# Designing a minibinder for a MazG-like nucleotide pyrophosphohydrolase

The target is a MazG-like nucleotide pyrophosphohydrolase, from a family of enzymes that cleave nucleoside triphosphates.

Target sequence: MTDLIAHLTRQGAFGRATFGPGPRTEGVLKHIESEIEEVRRAAAENDLDELVKEWTDIAILGLDGLIRAVRAREESANAEKLARADRMKQDRGFFSFSHYCREYGARPYITHDEVARIAVENIVGKQAKNEMRDWPDWRGKSEDQPIEHDRSQGVQ

Starting minibinder, 85 residues: MEKISLIEALEKALELAKKGAKPGDEEIESLIERASDKGNPAYPPSESSIIFAKIFLNYAKEKKMSKEELIELIEELIKIFKKEV

The target's site combines helical residues, including R16, E75, N78, L82 and F97, with a loop running from R107 to T111. All structures here are computed, and every effect on binding is an estimate that no experiment has checked. Mutations always refer to the binder, and each design builds on the best design so far.

## The fourth helix and its neighbors

What happens with F56→A, I80→L and F81→T? Binder F56 rests on target F94 and F97, I80 on P108, and F81 on P108 and Y109. Predicted affinity is lower. A56 and T81 make no steady contact, L80 only grazes Y109, and although binder P44 now meets target R16, the salt bridge from binder E47 to that arginine disappears. Removing two aromatic rings probably costs hydrophobic packing.

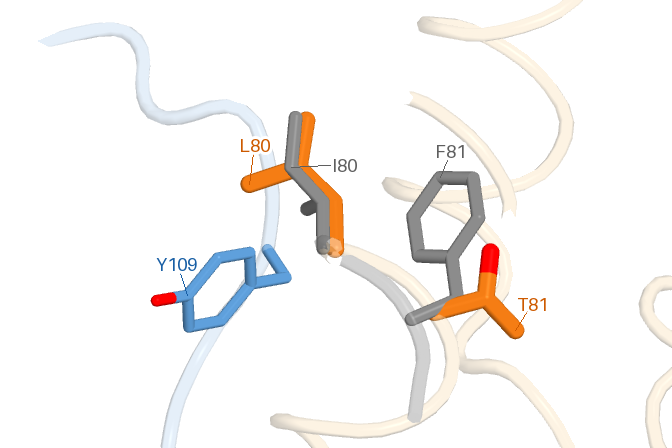
I80→L and F81→T near target Y109, with the old binder overlaid on the new pose: old side chains gray, new ones orange, target residues blue. These views use one predicted model apiece and draw its polar contacts as dashes; a bond that most other predictions lack is treated as absent in the text.

How does the binder take D37→W, E47→Y and S48→R? Both acids form salt bridges with target R16, E47 also lies against E75, and S48 hydrogen-bonds to E75 and N78. This design is expected to be a much weaker binder. No reliable pose emerges, perhaps because three bulky residues displace a closely fitted polar network.

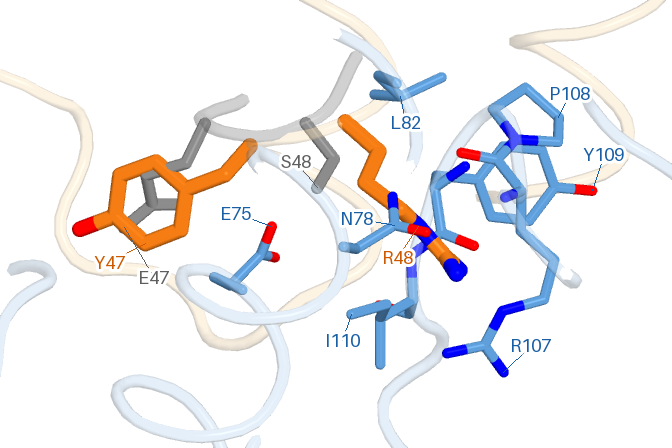
S48→R and E47→Y, overlaid on the earlier pose near target E75, N78 and P108.

And S48→F, F52→L and F56→N? Besides the serine's hydrogen bonds, these touch binder F52's packing on target L82, F97 and P108, and F56's on F94 and F97. Predicted affinity is far lower, and the binder cannot be placed with confidence. Polar and hydrophobic contacts change together, so either could be responsible.

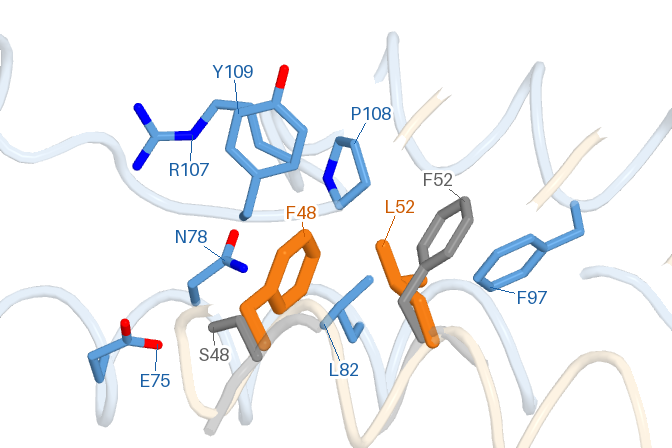
S48→F and F52→L, overlaid on the earlier pose near target N78, L82 and F97.

What about A21→E, I55→A and V85→P? Of the three, only I55 has steady partners, target L82, D86 and F97. The result is expected to be a far weaker binder, with no dependable pose. Alanine may leave a hollow in the interface, though the other mutations could contribute.

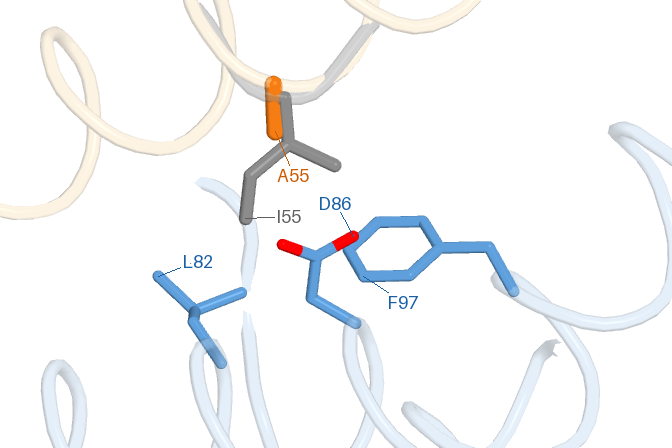
I55→A, overlaid on the earlier pose beside target L82, D86 and F97.

## The side facing target R16 and Y109

What follows from A42→S, P45→Q and S46→Q? A42 has no steady contact, P45 brushes target R16, R71, E75 and I110, and S46 brushes R16. Predicted affinity is much lower, and the pose becomes uncertain. Such light contacts explain little, but proline restricts the backbone and may shape the loop leading into the binder's fourth helix.

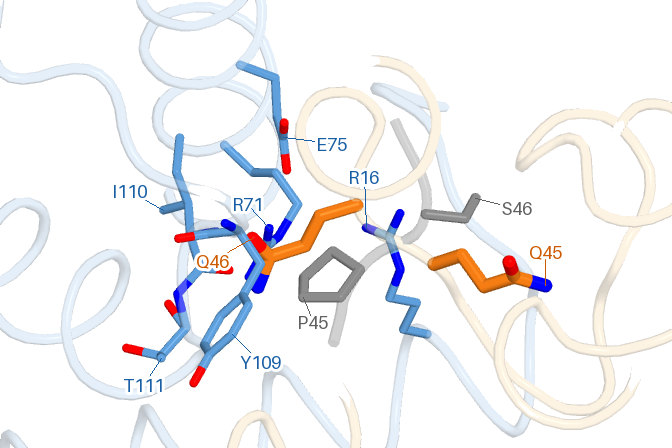
P45→Q and S46→Q, overlaid on the earlier pose near target R71, E75 and I110.

What does E47→Q do alone? The glutamate pairs with target R16 but also presses against the like-charged E75. Predicted affinity is about the same, and the starting design stays in place. Q47 merely skims E75, while binder S49 gains a hydrogen bond to the backbone of target P108. Losing an attraction and a repulsion together may roughly cancel.

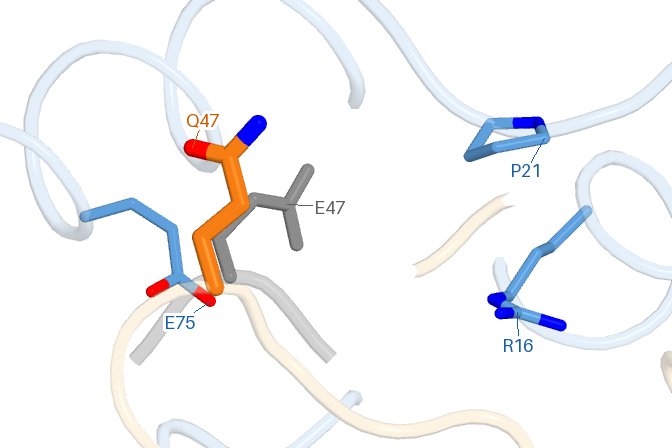
E47→Q beside target R16, P21 and E75.

Where do P41→M, P44→Q and E84→T lead? P41 lies against target A17, and the other two have no steady partner. Predicted affinity is higher, making this the best design so far. M41 and Q44 both hydrogen-bond through their backbones to target R16, and T84 rests on Y109. Replacing the prolines may let the backbone settle around the arginine, but no single mutation can take the credit.

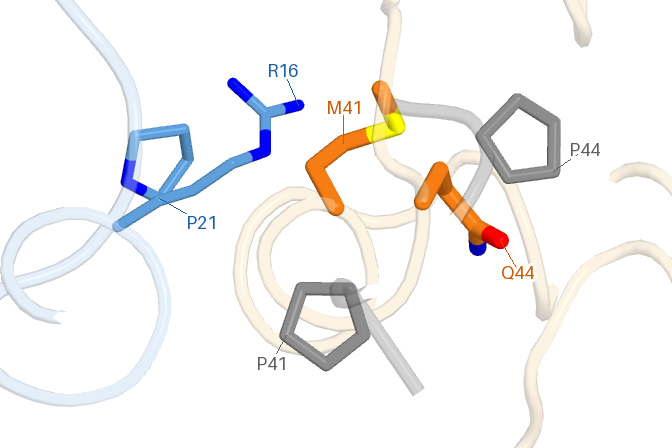
P41→M and P44→Q near target R16 and P21, with the old binder overlaid on the new pose.

Does T84→S matter, when it removes just a methyl group from a residue touching target Y109? The design is expected to be a stronger binder, and serine is carried forward. S84 still touches Y109, so the contacts do not explain the gain. The smaller side chain may simply fit beside the ring more easily.

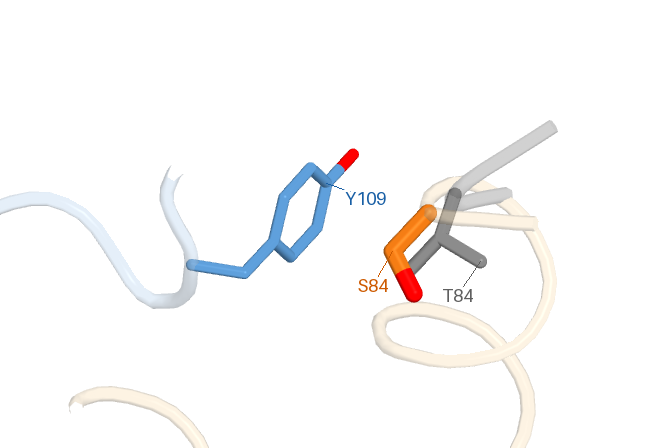
T84→S beside target Y109.

## The length of the fourth helix

What comes of E47→A, S49→T and K83→L? E47 pairs with target R16 and contacts E75, S49 hydrogen-bonds to the backbone of P108 through both its backbone and its hydroxyl, and K83 grazes Y109. Predicted affinity is much lower. A47 retains only a backbone bond to E75, and L83 still grazes Y109. T49 keeps the backbone bond and meets Y109, but loses the hydroxyl bond, possibly because its branch changes how it sits.

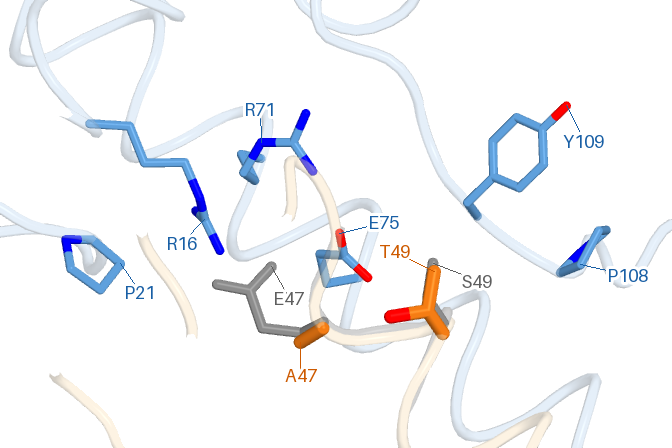
E47→A and S49→T near target R16, E75, P108 and Y109.

How do S49→A, F52→L and F56→L fare? S49 has its two bonds to target P108, F52 now lies on F97, C101 and P108, and F56 on F94 and F97. A much weaker binder is expected. A49 keeps only the backbone bond, L52 exchanges C101 for L82 and Y100, and L56 holds only F97, while binder Y59 gains a bond to the backbone of target F94. The missing hydroxyl and smaller hydrophobic surfaces are both plausible causes.

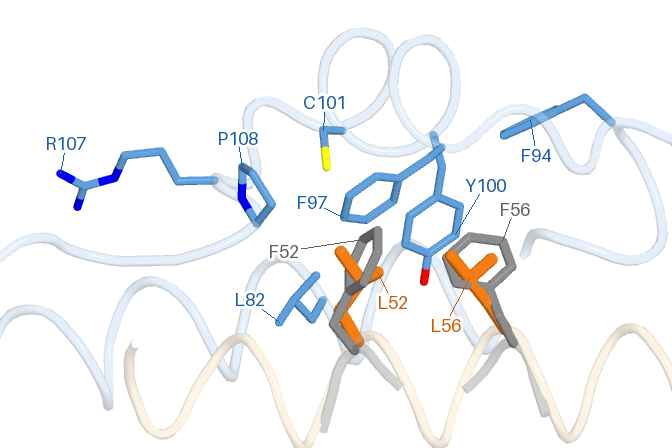
F52→L and F56→L among target L82, F94, F97 and P108.

What if F56→L comes instead with K38→I and E47→N? F56 covers target F94 and F97, K38 brushes P21, and E47 contacts R16 and E75. Predicted affinity is essentially unchanged, and these mutations are not kept. L56 reaches both phenylalanines, I38 still brushes P21, and N47 keeps just the backbone bond to E75. Leucine seems tolerable at 56, which shifts suspicion for the previous loss toward positions 49 and 52.

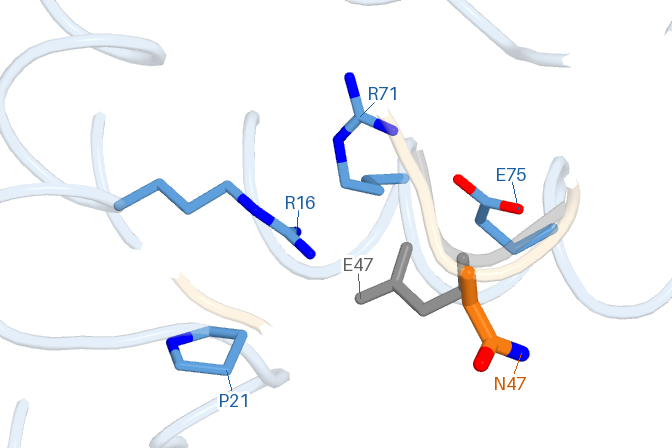
E47→N near target R16, R71 and E75.

What is the effect of E47→Y, I51→V and I55→T? E47 sits between target R16 and E75, I51 lies on A79 and L82, and I55 on L82 and D86. Predicted affinity is far lower, with no trustworthy pose. Shortening both isoleucines probably loosens the packing on L82, and tyrosine may crowd its neighbors.

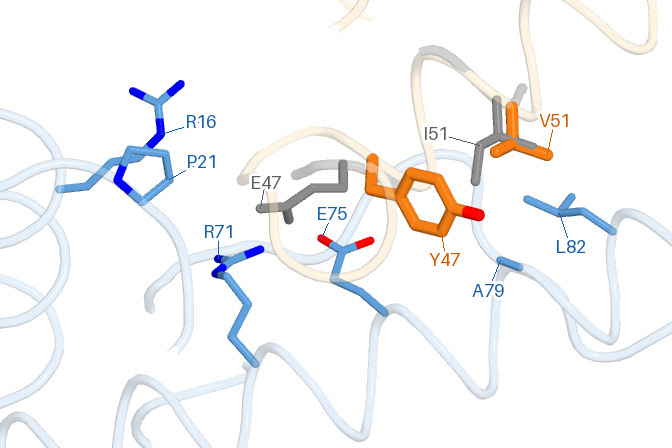
E47→Y and I51→V near target R16, E75, A79 and L82.

And F56→I, L73→E and V85→I? F56 lies on target F94 and F97, while the other two currently lack steady contacts. This design is expected to be a stronger binder and becomes the best design so far. I56 touches only F97, and E73 and I85 have no steady partners. Elsewhere, binder P45 meets target H112 and binder Y59 hydrogen-bonds to target K89. A small shift in seating may help, though which mutation drives the gain is unresolved.

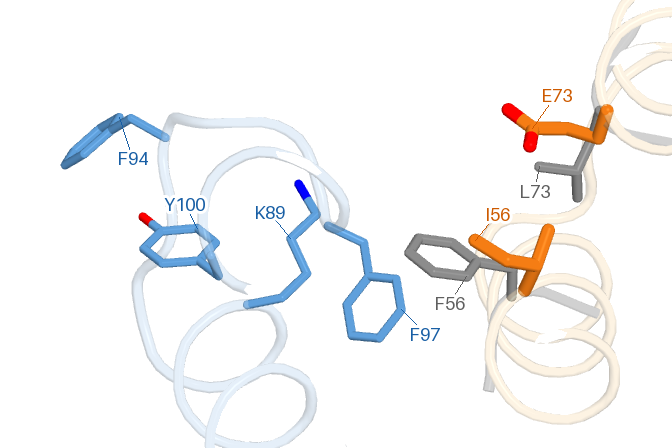
F56→I and L73→E near target K89, F94 and F97.

## The serines and the adjoining hydrophobic face

What happens with S46→F, S49→V and K83→M? S46 now hydrogen-bonds to target E75 and the backbone of I110, and nestles against Y109 and I110. S49 bonds to P108, and K83 grazes Y109. Predicted affinity is much lower, and no convincing pose remains. Neither replacement for serine offers a hydroxyl, and both probably need more room.

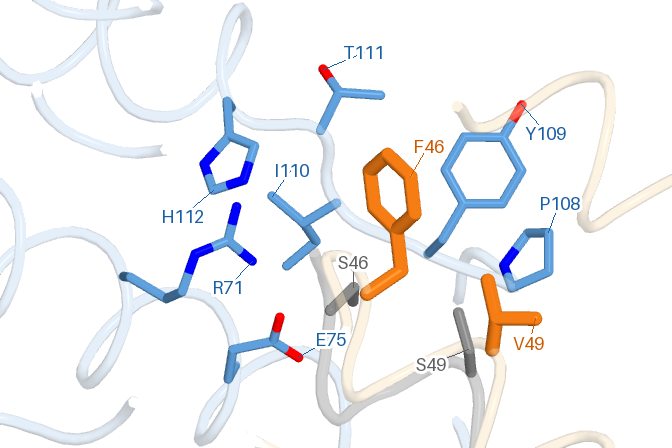
S46→F and S49→V, overlaid on the earlier pose near target E75, P108 and I110.

How does I55→M compare, at a position touching target L82, D86 and F97? The design is expected to be a weaker binder. Methionine reaches the same three residues, and binder E62 gains a salt bridge to target K89 as binder Y59 loses its bond there. Isoleucine's stiffer, branched shape may fit better than a flexible chain.

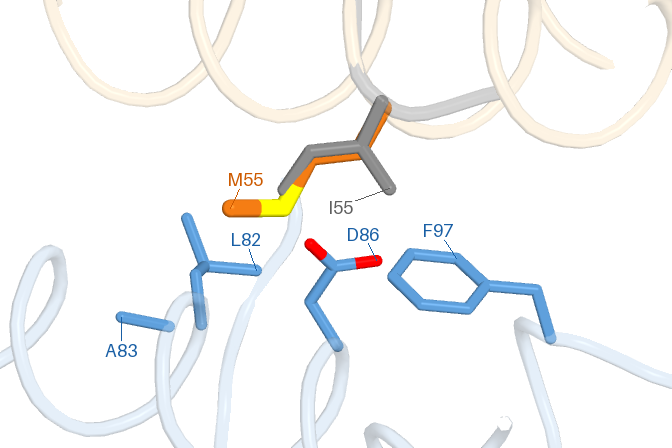
I55→M among target L82, D86 and F97.

What does S48→A change, given that the serine hydrogen-bonds to target E75 and N78? Predicted affinity is far lower, and the binder no longer has a well-defined pose. Only a hydroxyl is removed, so its bonds likely anchor this end of the helix. That fits the earlier losses with arginine and phenylalanine here.

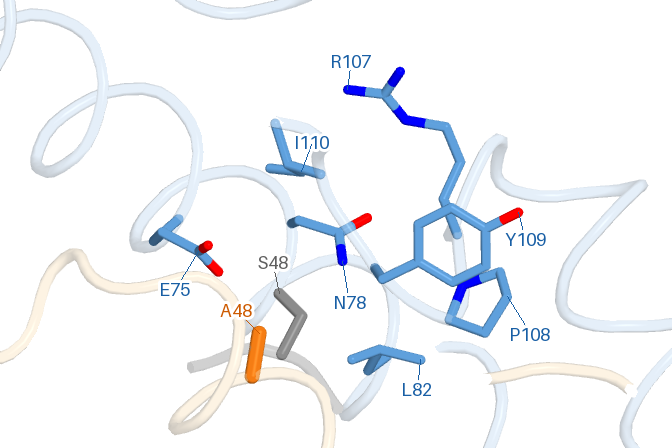
S48→A, overlaid on the earlier pose beside target E75 and N78.

What about A42→W, S49→M and S84→V? A42 lightly touches target R16, A17 and P21, S49 bonds twice to P108, and S84 rests on Y109. A much weaker binder is expected. W42 packs against A17, and M49 and V84 against Y109, but both bonds from position 49 vanish, and binder E47 stops packing on target E75. The added bulk apparently does not make up for those losses.

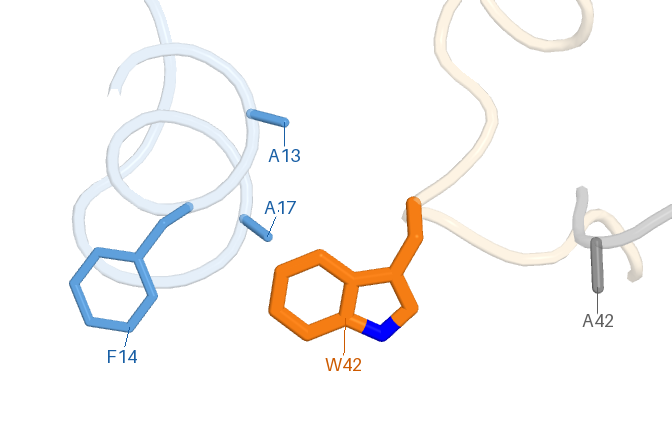
A42→W near target A13, F14 and A17, with the old binder overlaid on the new pose.

## What this target wants

The best design overall carries P41→M, P44→Q, F56→I, L73→E, E84→S and V85→I. Its interface is confidently modeled, and its predicted affinity is much higher than the starting design's.

Final sequence: MEKISLIEALEKALELAKKGAKPGDEEIESLIERASDKGNMAYQPSESSIIFAKIILNYAKEKKMSKEELIEEIEELIKIFKKSI

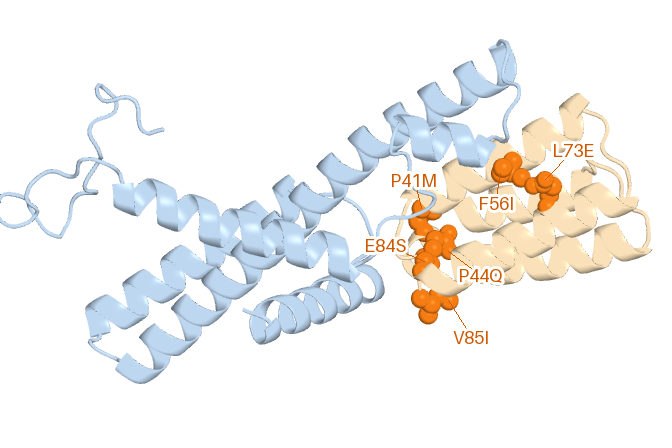
The final complex, with the target pale blue, the binder pale orange and side chains that differ from the start as orange spheres.

The predictions favor small hydroxyl-bearing residues at the start of the binder's fourth helix. S48, bonded to target E75 and N78, has the clearest support. S46 and S49 bond to the backbone of the target's loop, and every design replacing either is predicted to bind much more weakly, though always alongside other mutations.

Further along, they favor hydrophobic packing by binder I51, F52 and I55 across target L82, F97 and P108, with isoleucine preferred to methionine at 55. Position 56 appears to accept leucine or isoleucine, and position 47 can trade its charge for an amide. At the edges, the favored design offers backbone bonds from 41 and 44 to target R16, bonds Y59 to target K89, and covers target P108 and Y109 with I80, F81 and S84, where serine does better than threonine.

The predictions argue against removing the hydroxyl at 48 and, less directly, against crowding the other serines, replacing P45 or thinning the hydrophobic face.